Engineer: The target is an XRE family transcriptional regulator from Pseudomonadota, and the binder is an antibody Fv.

Target sequence: MTTHAKPKATTKRMTPEEFKAEIQRRGWTYRALAERWDVSDNWISKIARNENRPLHWDDAVRGLPMVMK

Starting Fv: VH: QVQLQQPGAELVKPGASVKLSCKASGYTFTESIIHWVKQRPGRGLEWIGRIVIEEGDAKYNEKFKSKATLTVDKPSSTAYMQLSSLTSEDSAVYYCARVPGPPYEYFDYWGQGTTVTVSS VL: QAVVTQESALTTSPGETVTLTCRSSTGAVTEGHFANWVQEKPDHLFTGLIGGTSNRVPGVPARFSGSLIGNKAALTITGAQTEDEAIYFCALRSGTVWVFGGGTKLTVL

Backbone model:
Amino acid sequence: MTTHAKPKATTKRMTPEEFKAEIQRRGWTYRALAERWDVSDNWISKIARNENRPLHWDDAVRGLPMVMK
Amino acid sequence: QVQLQQPGAELVKPGASVKLSCKASGYTFTESIIHWVKQRPGRGLEWIGRIVIEEGDAKYNEKFKSKATLTVDKPSSTAYMQLSSLTSEDSAVYYCARVPGPPYEYFDYWGQGTTVTVSS
Amino acid sequence: QAVVTQESALTTSPGETVTLTCRSSTGAVTEGHFANWVQEKPDHLFTGLIGGTSNRVPGVPARFSGSLIGNKAALTITGAQTEDEAIYFCALRSGTVWVFGGGTKLTVL
Repeated sequence: MTTHAKPKATTKRMTPEEFKAEIQRRGWTYRALAERWDVSDNWISKIARNENRPLHWDDAVRGLPMVMK
Repeated sequence: QVQLQQPGAELVKPGASVKLSCKASGYTFTESIIHWVKQRPGRGLEWIGRIVIEEGDAKYNEKFKSKATLTVDKPSSTAYMQLSSLTSEDSAVYYCARVPGPPYEYFDYWGQGTTVTVSS
Repeated sequence: QAVVTQESALTTSPGETVTLTCRSSTGAVTEGHFANWVQEKPDHLFTGLIGGTSNRVPGVPARFSGSLIGNKAALTITGAQTEDEAIYFCALRSGTVWVFGGGTKLTVL
């Protein structure tokens, strides 16, 4: 069972470590996100490492449904 | 602010190729995805394909794989679509449209369209 | 490839609420189809309204809202205005492929 959470605006950018950890906590891989968002996992990796990442990416990660394992 | 600028018209002969441009301004070009859409009267809109600007990664509607080639020139903030082996079926208005990336999965800004007319 | 179906035409009046729908031939429309709504005005003036089912493009008036109703995506205009007279296209994504509907001509009288 998956739920769709709406993205929320945020005032704080996650660090690269926090961004990666939040993706993992929600049960996602970069490859799975690349498929969901129709982008490359290389681009997601670059975005994750970018300390000045546009905040819509953080909103997108915070809005990911939890994937039950 | 965000603008996608396209030439208004191209008149071309059957069998030729044409390269359509889409010049982006008012935002960071490499942070977006450019889609291409064909419009013919009475036929609605057909999705041709899209290119992820940062990676130059293009994907196509199967109907257009042998017809269209998508490329990008990052320094000039310009996306291109080349249409090959033109026939009268390729006469249409062609739009570029932006998707800013997740979670905002919307075609928010559209170019004005380039009218391609294929005639002998 | 899926066929995306919209009402061909709808008529409403200023101040009324109208709902446009978007159906897929392959089954129920879900959040995973990222339903988009785009407005076309003369001459070939395209403006994005909604994407990802319900996310309003910045600057789009609040009277435009997107949702899923039953098995369809829906665009609701709450308090239609005369300038809302236009053609409205929906688009759905499956995998990497987008399919546009045939468009709904909305007349506001």

Where does the antibody sit?

Analyst: On helices and a loop, where the target presents charged E35, R36, D38 and K46 alongside aromatic W37, W43, H56 and W57. Numbering is sequential along each chain, with no antibody scheme applied. All structures and binding effects here are computed predictions, not measurements.

Engineer: The first round combines heavy-chain E55->W, P102->T and P103->T. Say whether that raises binding.

Analyst: It doesn't; predicted binding falls sharply. In the parent, our best design so far, heavy-chain E55 in CDR-H2 lies against target W43 and forms a salt bridge with target K46. The CDR-H3 prolines cover target W37, H56, W57 and A60. The variant has no reliable pose, so I can't divide the blame.

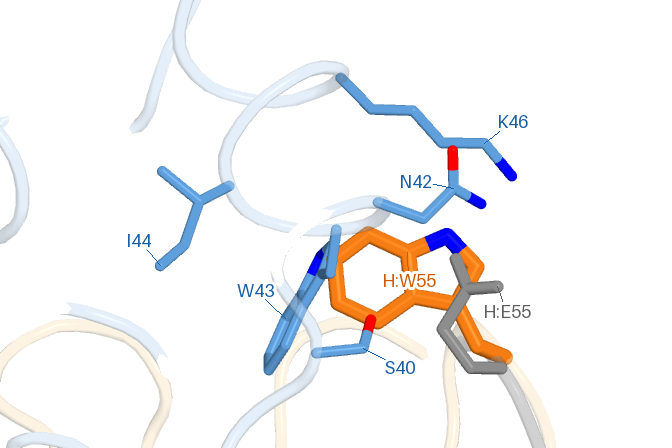
Heavy-chain E55->W is overlaid on the parent's pose near target W43 and K46, with the old side chain gray, the new one orange and target residues blue. Throughout, dashed lines are the polar contacts of just the one model drawn; the text follows the consensus of the predictions, so the two can differ.

Engineer: Does heavy-chain R50->P leave affinity intact?

Analyst: No, predicted affinity drops steeply. This CDR-H2 arginine pairs with the charge of target D38 and hydrogen-bonds to its backbone. Proline can do neither and may distort the strand, which could explain why no convincing complex emerges.

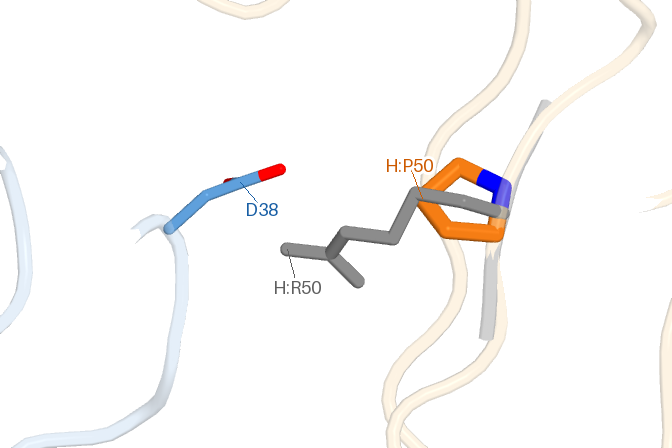
Heavy-chain R50->P is shown beside target D38.

Engineer: Would heavy-chain P102->H and Y104->H, with light-chain E31->Y, hurt how the antibody sticks?

Analyst: Yes, they're predicted to hurt badly. Heavy-chain P102 and Y104 both meet target H56 in the parent, and the proline also rests on target W37 and W57. Light-chain E31 in CDR-L1 has no stable contact. Polar histidines may suit that patch poorly, but the variant's placement is too uncertain to tell.

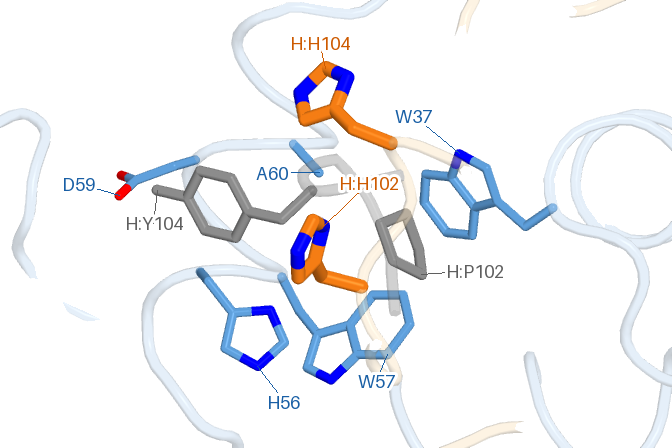
Heavy-chain P102->H and Y104->H appear with target W37, H56 and W57.

Engineer: Say whether light-chain S54->H raises binding.

Analyst: It doesn't; predicted binding is about flat. Neither side chain at this CDR-L2 position touches the target consistently, so there is probably little to gain or lose. The starting design remains the parent.

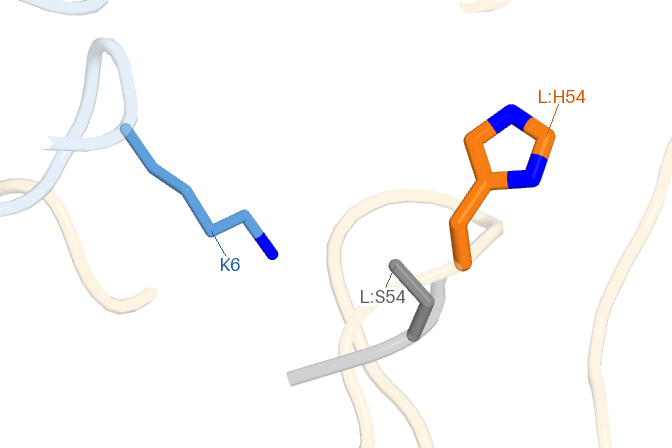
Light-chain S54->H is drawn with target K6.

Engineer: Does affinity survive putting in heavy-chain R50->L and P102->L plus light-chain R93->L?

Analyst: No, computed affinity falls a long way, with no dependable pose. Leucine cannot reproduce the salt bridge from heavy-chain R50 to target D38, or the hydrogen bonds from light-chain R93, in CDR-L3, to the backbone of target E35 and R36. The proline against target W37 and W57 goes too, so no single mutation is isolated.

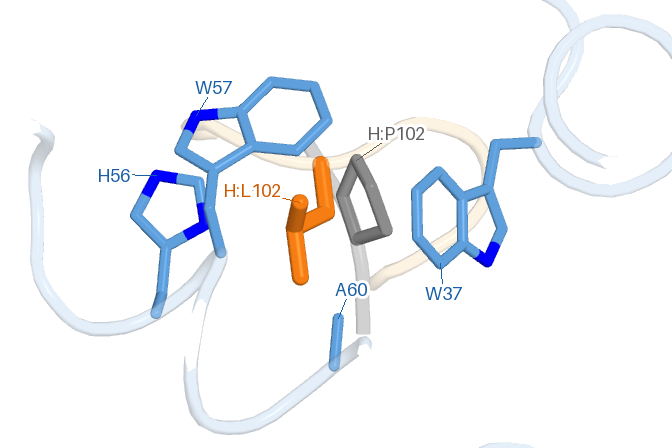
Heavy-chain P102->L is overlaid on the parent's pose among target W37, H56, W57 and A60.

Engineer: Would heavy-chain E54->R hurt the antibody's hold?

Analyst: Yes, it's predicted to hurt. Both side chains at this CDR-H2 position lean on target W43, but arginine loses the glutamate's salt bridge to target K46. Swapping a negative charge for a positive one near that lysine is a plausible cause.

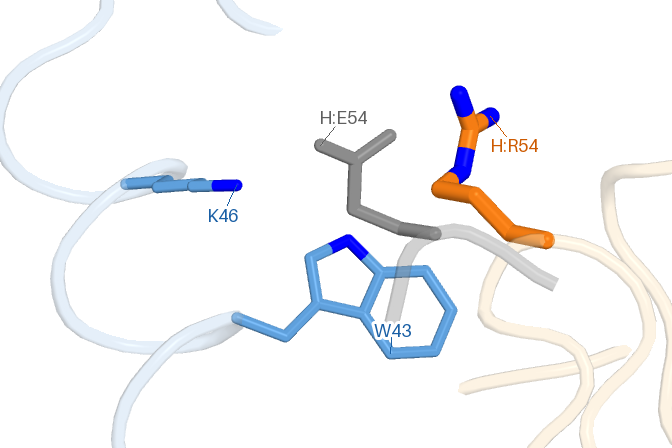
Heavy-chain E54->R is shown with target W43 and K46.

Engineer: Tell me whether heavy-chain G101->L raises binding.

Analyst: It does in the prediction, and this becomes the parent. The CDR-H3 glycine only grazes target H56, whereas leucine settles against target W43, probably burying more nonpolar surface. Elsewhere, heavy-chain E31 gains a hydrogen bond to target H56 and heavy-chain E105 a salt bridge to target R36, while light-chain T96 leaves target D38.

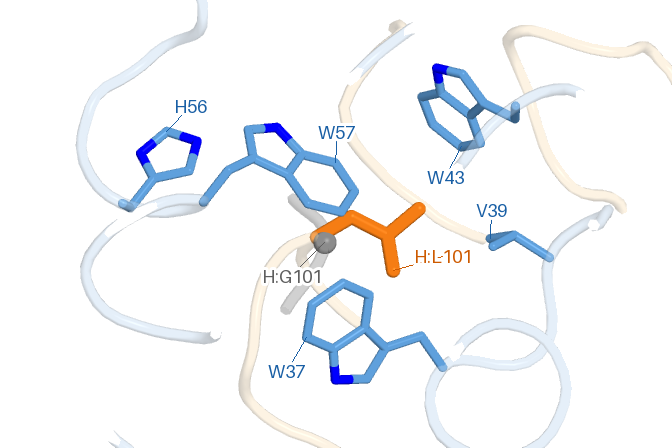
Heavy-chain G101->L appears among target W37, V39, W43, H56 and W57.

Engineer: Does heavy-chain E55->T leave the new parent's affinity intact?

Analyst: No, modelled affinity drops sharply. In this parent, the glutamate hydrogen-bonds to target S40 and lies along target W43. Threonine keeps no lasting contact, probably because its short, branched side chain cannot reach them.

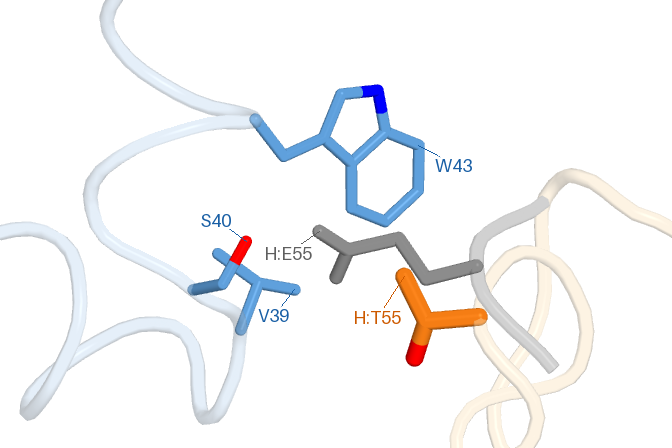
Heavy-chain E55->T is drawn beside target V39, S40 and W43.

Engineer: Would heavy-chain E54->M hurt how it sticks?

Analyst: Yes, binding is expected to weaken. Glutamate and methionine both contact target W43, and this parent shows no steady salt bridge from that position, so the contacts don't explain the loss. Since arginine also does worse, the negative charge may help at longer range.

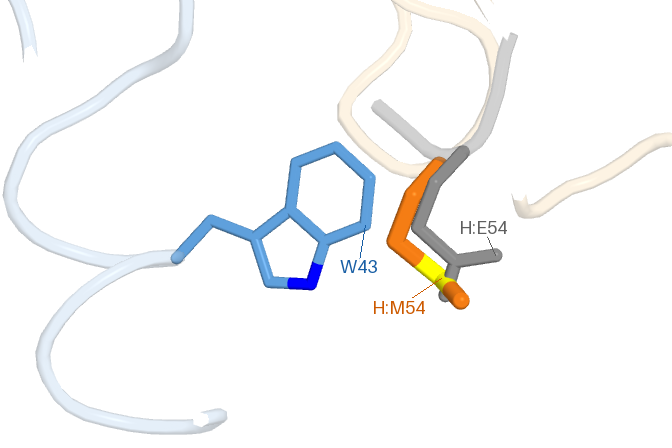
Heavy-chain E54->M is shown against target W43.

Engineer: Say whether heavy-chain P103->K raises binding.

Analyst: It doesn't; computed binding stays about level, and the parent is kept. Proline rests on target A60, while lysine just brushes target W37. New hydrogen bonds, from heavy-chain E31 to target W57 and from the heavy-chain P102 backbone to target W37, may offset the lost packing.

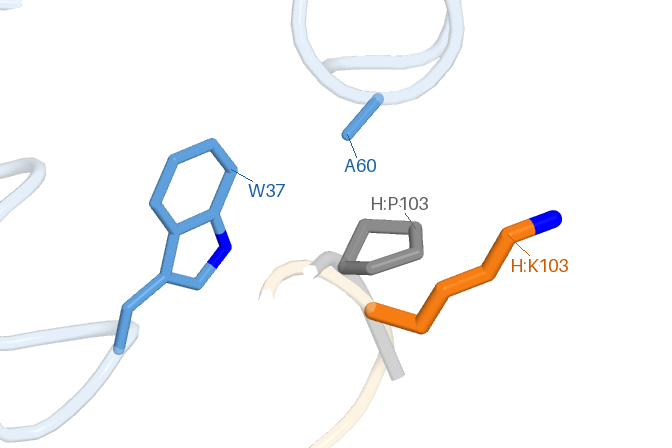
Heavy-chain P103->K appears with target W37 and A60.

Engineer: Do heavy-chain I33->Y, R50->K and E55->D leave affinity intact?

Analyst: No, predicted affinity is far lower, and the complex can't be placed reliably. Heavy-chain I33 in CDR-H1 only skims target W37, D38 and V39, and tyrosine adds bulk there. The other mutations keep their charges but shorten the reach toward target D38 and S40. Geometry may matter as well as charge, though the tyrosine could equally be responsible.

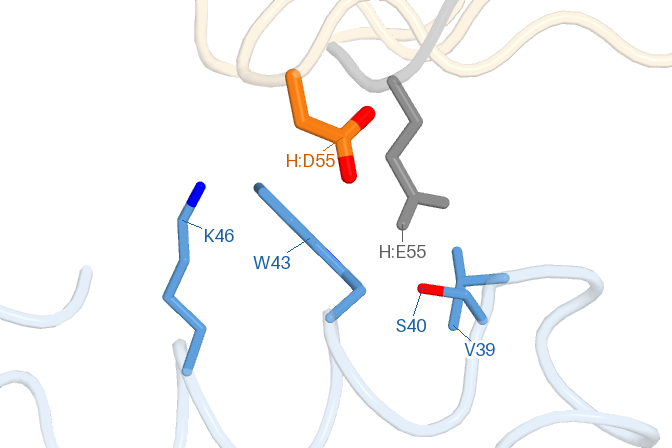
Heavy-chain E55->D is drawn near target S40, W43 and K46.

Engineer: Would heavy-chain I33->R, R50->P and E55->S hurt binding?

Analyst: Yes, they're predicted to hurt greatly, leaving no trustworthy pose. Arginine replaces a marginal contact with target W37, D38 and V39. Proline removes the existing salt bridge to target D38, and serine may fall short of target S40 and W43. Heavy-chain R50->P is damaging alone, so this says little about the new arginine.

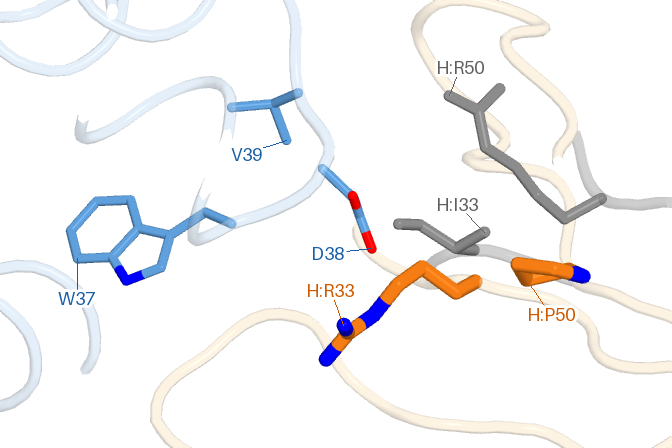
Heavy-chain I33->R and R50->P are shown with target W37, D38 and V39.

Engineer: Say whether heavy-chain L101->I, P102->E and P103->L raise binding.

Analyst: They don't; they lower predicted binding severely. In the parent, these positions meet target W43, W57 and A60, respectively. Removing both prolines could loosen CDR-H3, and glutamate brings charge to a largely nonpolar patch, but without a credible pose those remain guesses.

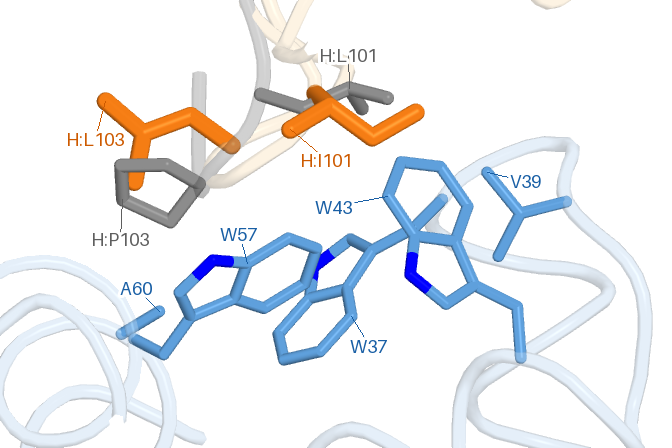
Heavy-chain L101->I and P103->L are overlaid on the parent's pose near target W43, W57 and A60.

Engineer: Do heavy-chain I33->R and P102->L, with light-chain G95->R, leave affinity unchanged?

Analyst: No, predicted affinity actually increases, making this the parent. Where isoleucine hardly reaches, heavy-chain R33 hydrogen-bonds to the backbone of target W37 and D38 and forms a salt bridge with that aspartate. Light-chain R95 in CDR-L3 lies against target E35 and pairs with its charge, where glycine has no stable contact. Heavy-chain L102 meets target H56 instead of the proline's partner, target W57.

Elsewhere, heavy-chain E55 gains a hydrogen bond to the target W43 backbone, and heavy-chain P103 reaches target W57. Against that, heavy-chain V52 and E54 leave target W43, heavy-chain E31 loses its bond to target H56, and heavy-chain E105 approaches the like-charged target D38. The arginines plausibly suit this acidic stretch, but the round doesn't separate the mutations.

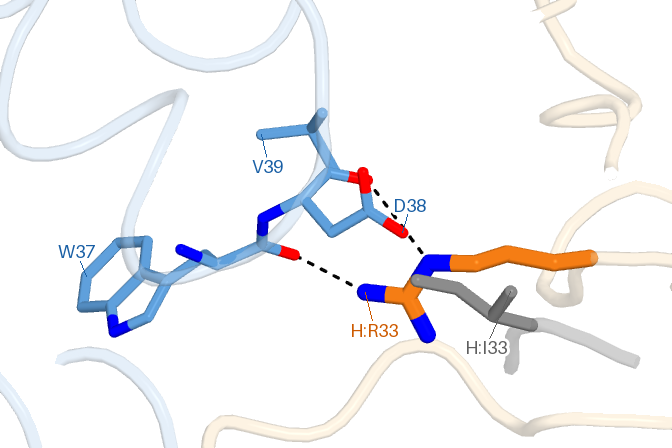
Heavy-chain I33->R appears beside target W37, D38 and V39.

Engineer: Would the reversal, heavy-chain L102->P, hurt how it sticks?

Analyst: No, it's predicted to help, actually, and it is carried forward. Leucine rests on target H56, whereas proline fits against target W37 and W57 while its backbone hydrogen-bonds to that histidine. Heavy-chain V52 and E54 return to target W43, and the valine also meets target V39.

The backbone bonds to target D38 and W43, from heavy-chain R33 and E55, are lost, as is the contact of heavy-chain P103 with target W57. Proline's rigid ring may shape the loop to this patch, and the previous gain apparently comes despite the leucine.

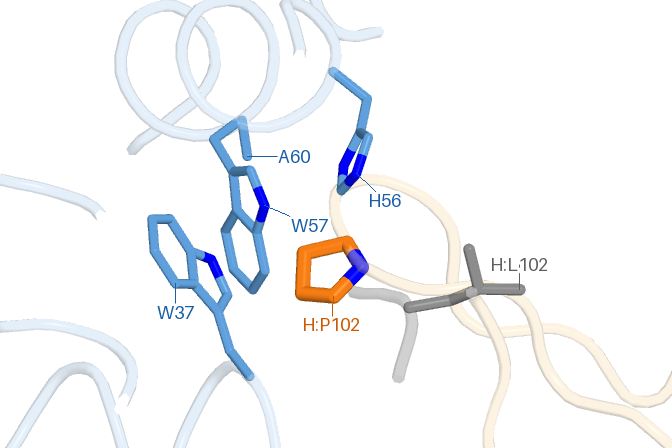
Heavy-chain L102->P is shown among target W37, H56, W57 and A60.

Engineer: Which design is best overall?

Analyst: That one, with predicted binding far better than the start. It carries heavy-chain I33->R and G101->L and light-chain G95->R.

Final Fv: VH: QVQLQQPGAELVKPGASVKLSCKASGYTFTESRIHWVKQRPGRGLEWIGRIVIEEGDAKYNEKFKSKATLTVDKPSSTAYMQLSSLTSEDSAVYYCARVPLPPYEYFDYWGQGTTVTVSS VL: QAVVTQESALTTSPGETVTLTCRSSTGAVTEGHFANWVQEKPDHLFTGLIGGTSNRVPGVPARFSGSLIGNKAALTITGAQTEDEAIYFCALRSRTVWVFGGGTKLTVL

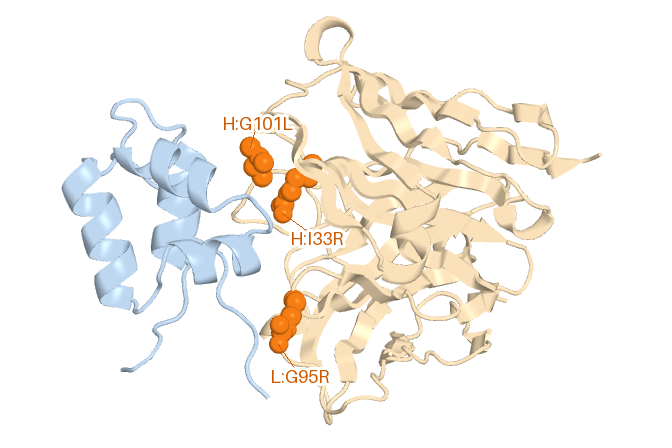
The whole final complex is shown with the target pale blue, the binder pale orange and side chains that differ from the start as orange spheres.

Engineer: So what does this target want from a binder?

Analyst: Along target E35 to D38, the predictions favor long, positive side chains that donate hydrogen bonds. In the final model, heavy-chain R50 and K59 form salt bridges with target D38, heavy-chain R33 and light-chain R93 bond to the target backbone, and light-chain R95 lies against target E35. The two added arginines are supported only as a pair.

Against the target's aromatic residues, they favor leucine at heavy-chain 101 and proline at heavy-chain 102, while heavy-chain 103 tolerates lysine. Around target S40 and W43, they favor glutamate at heavy-chain 54 and especially 55.

The predictions argue against proline at heavy-chain 50, a short side chain at heavy-chain 55, losing the acid at heavy-chain 54, and replacing several CDR-H3 contact residues at once.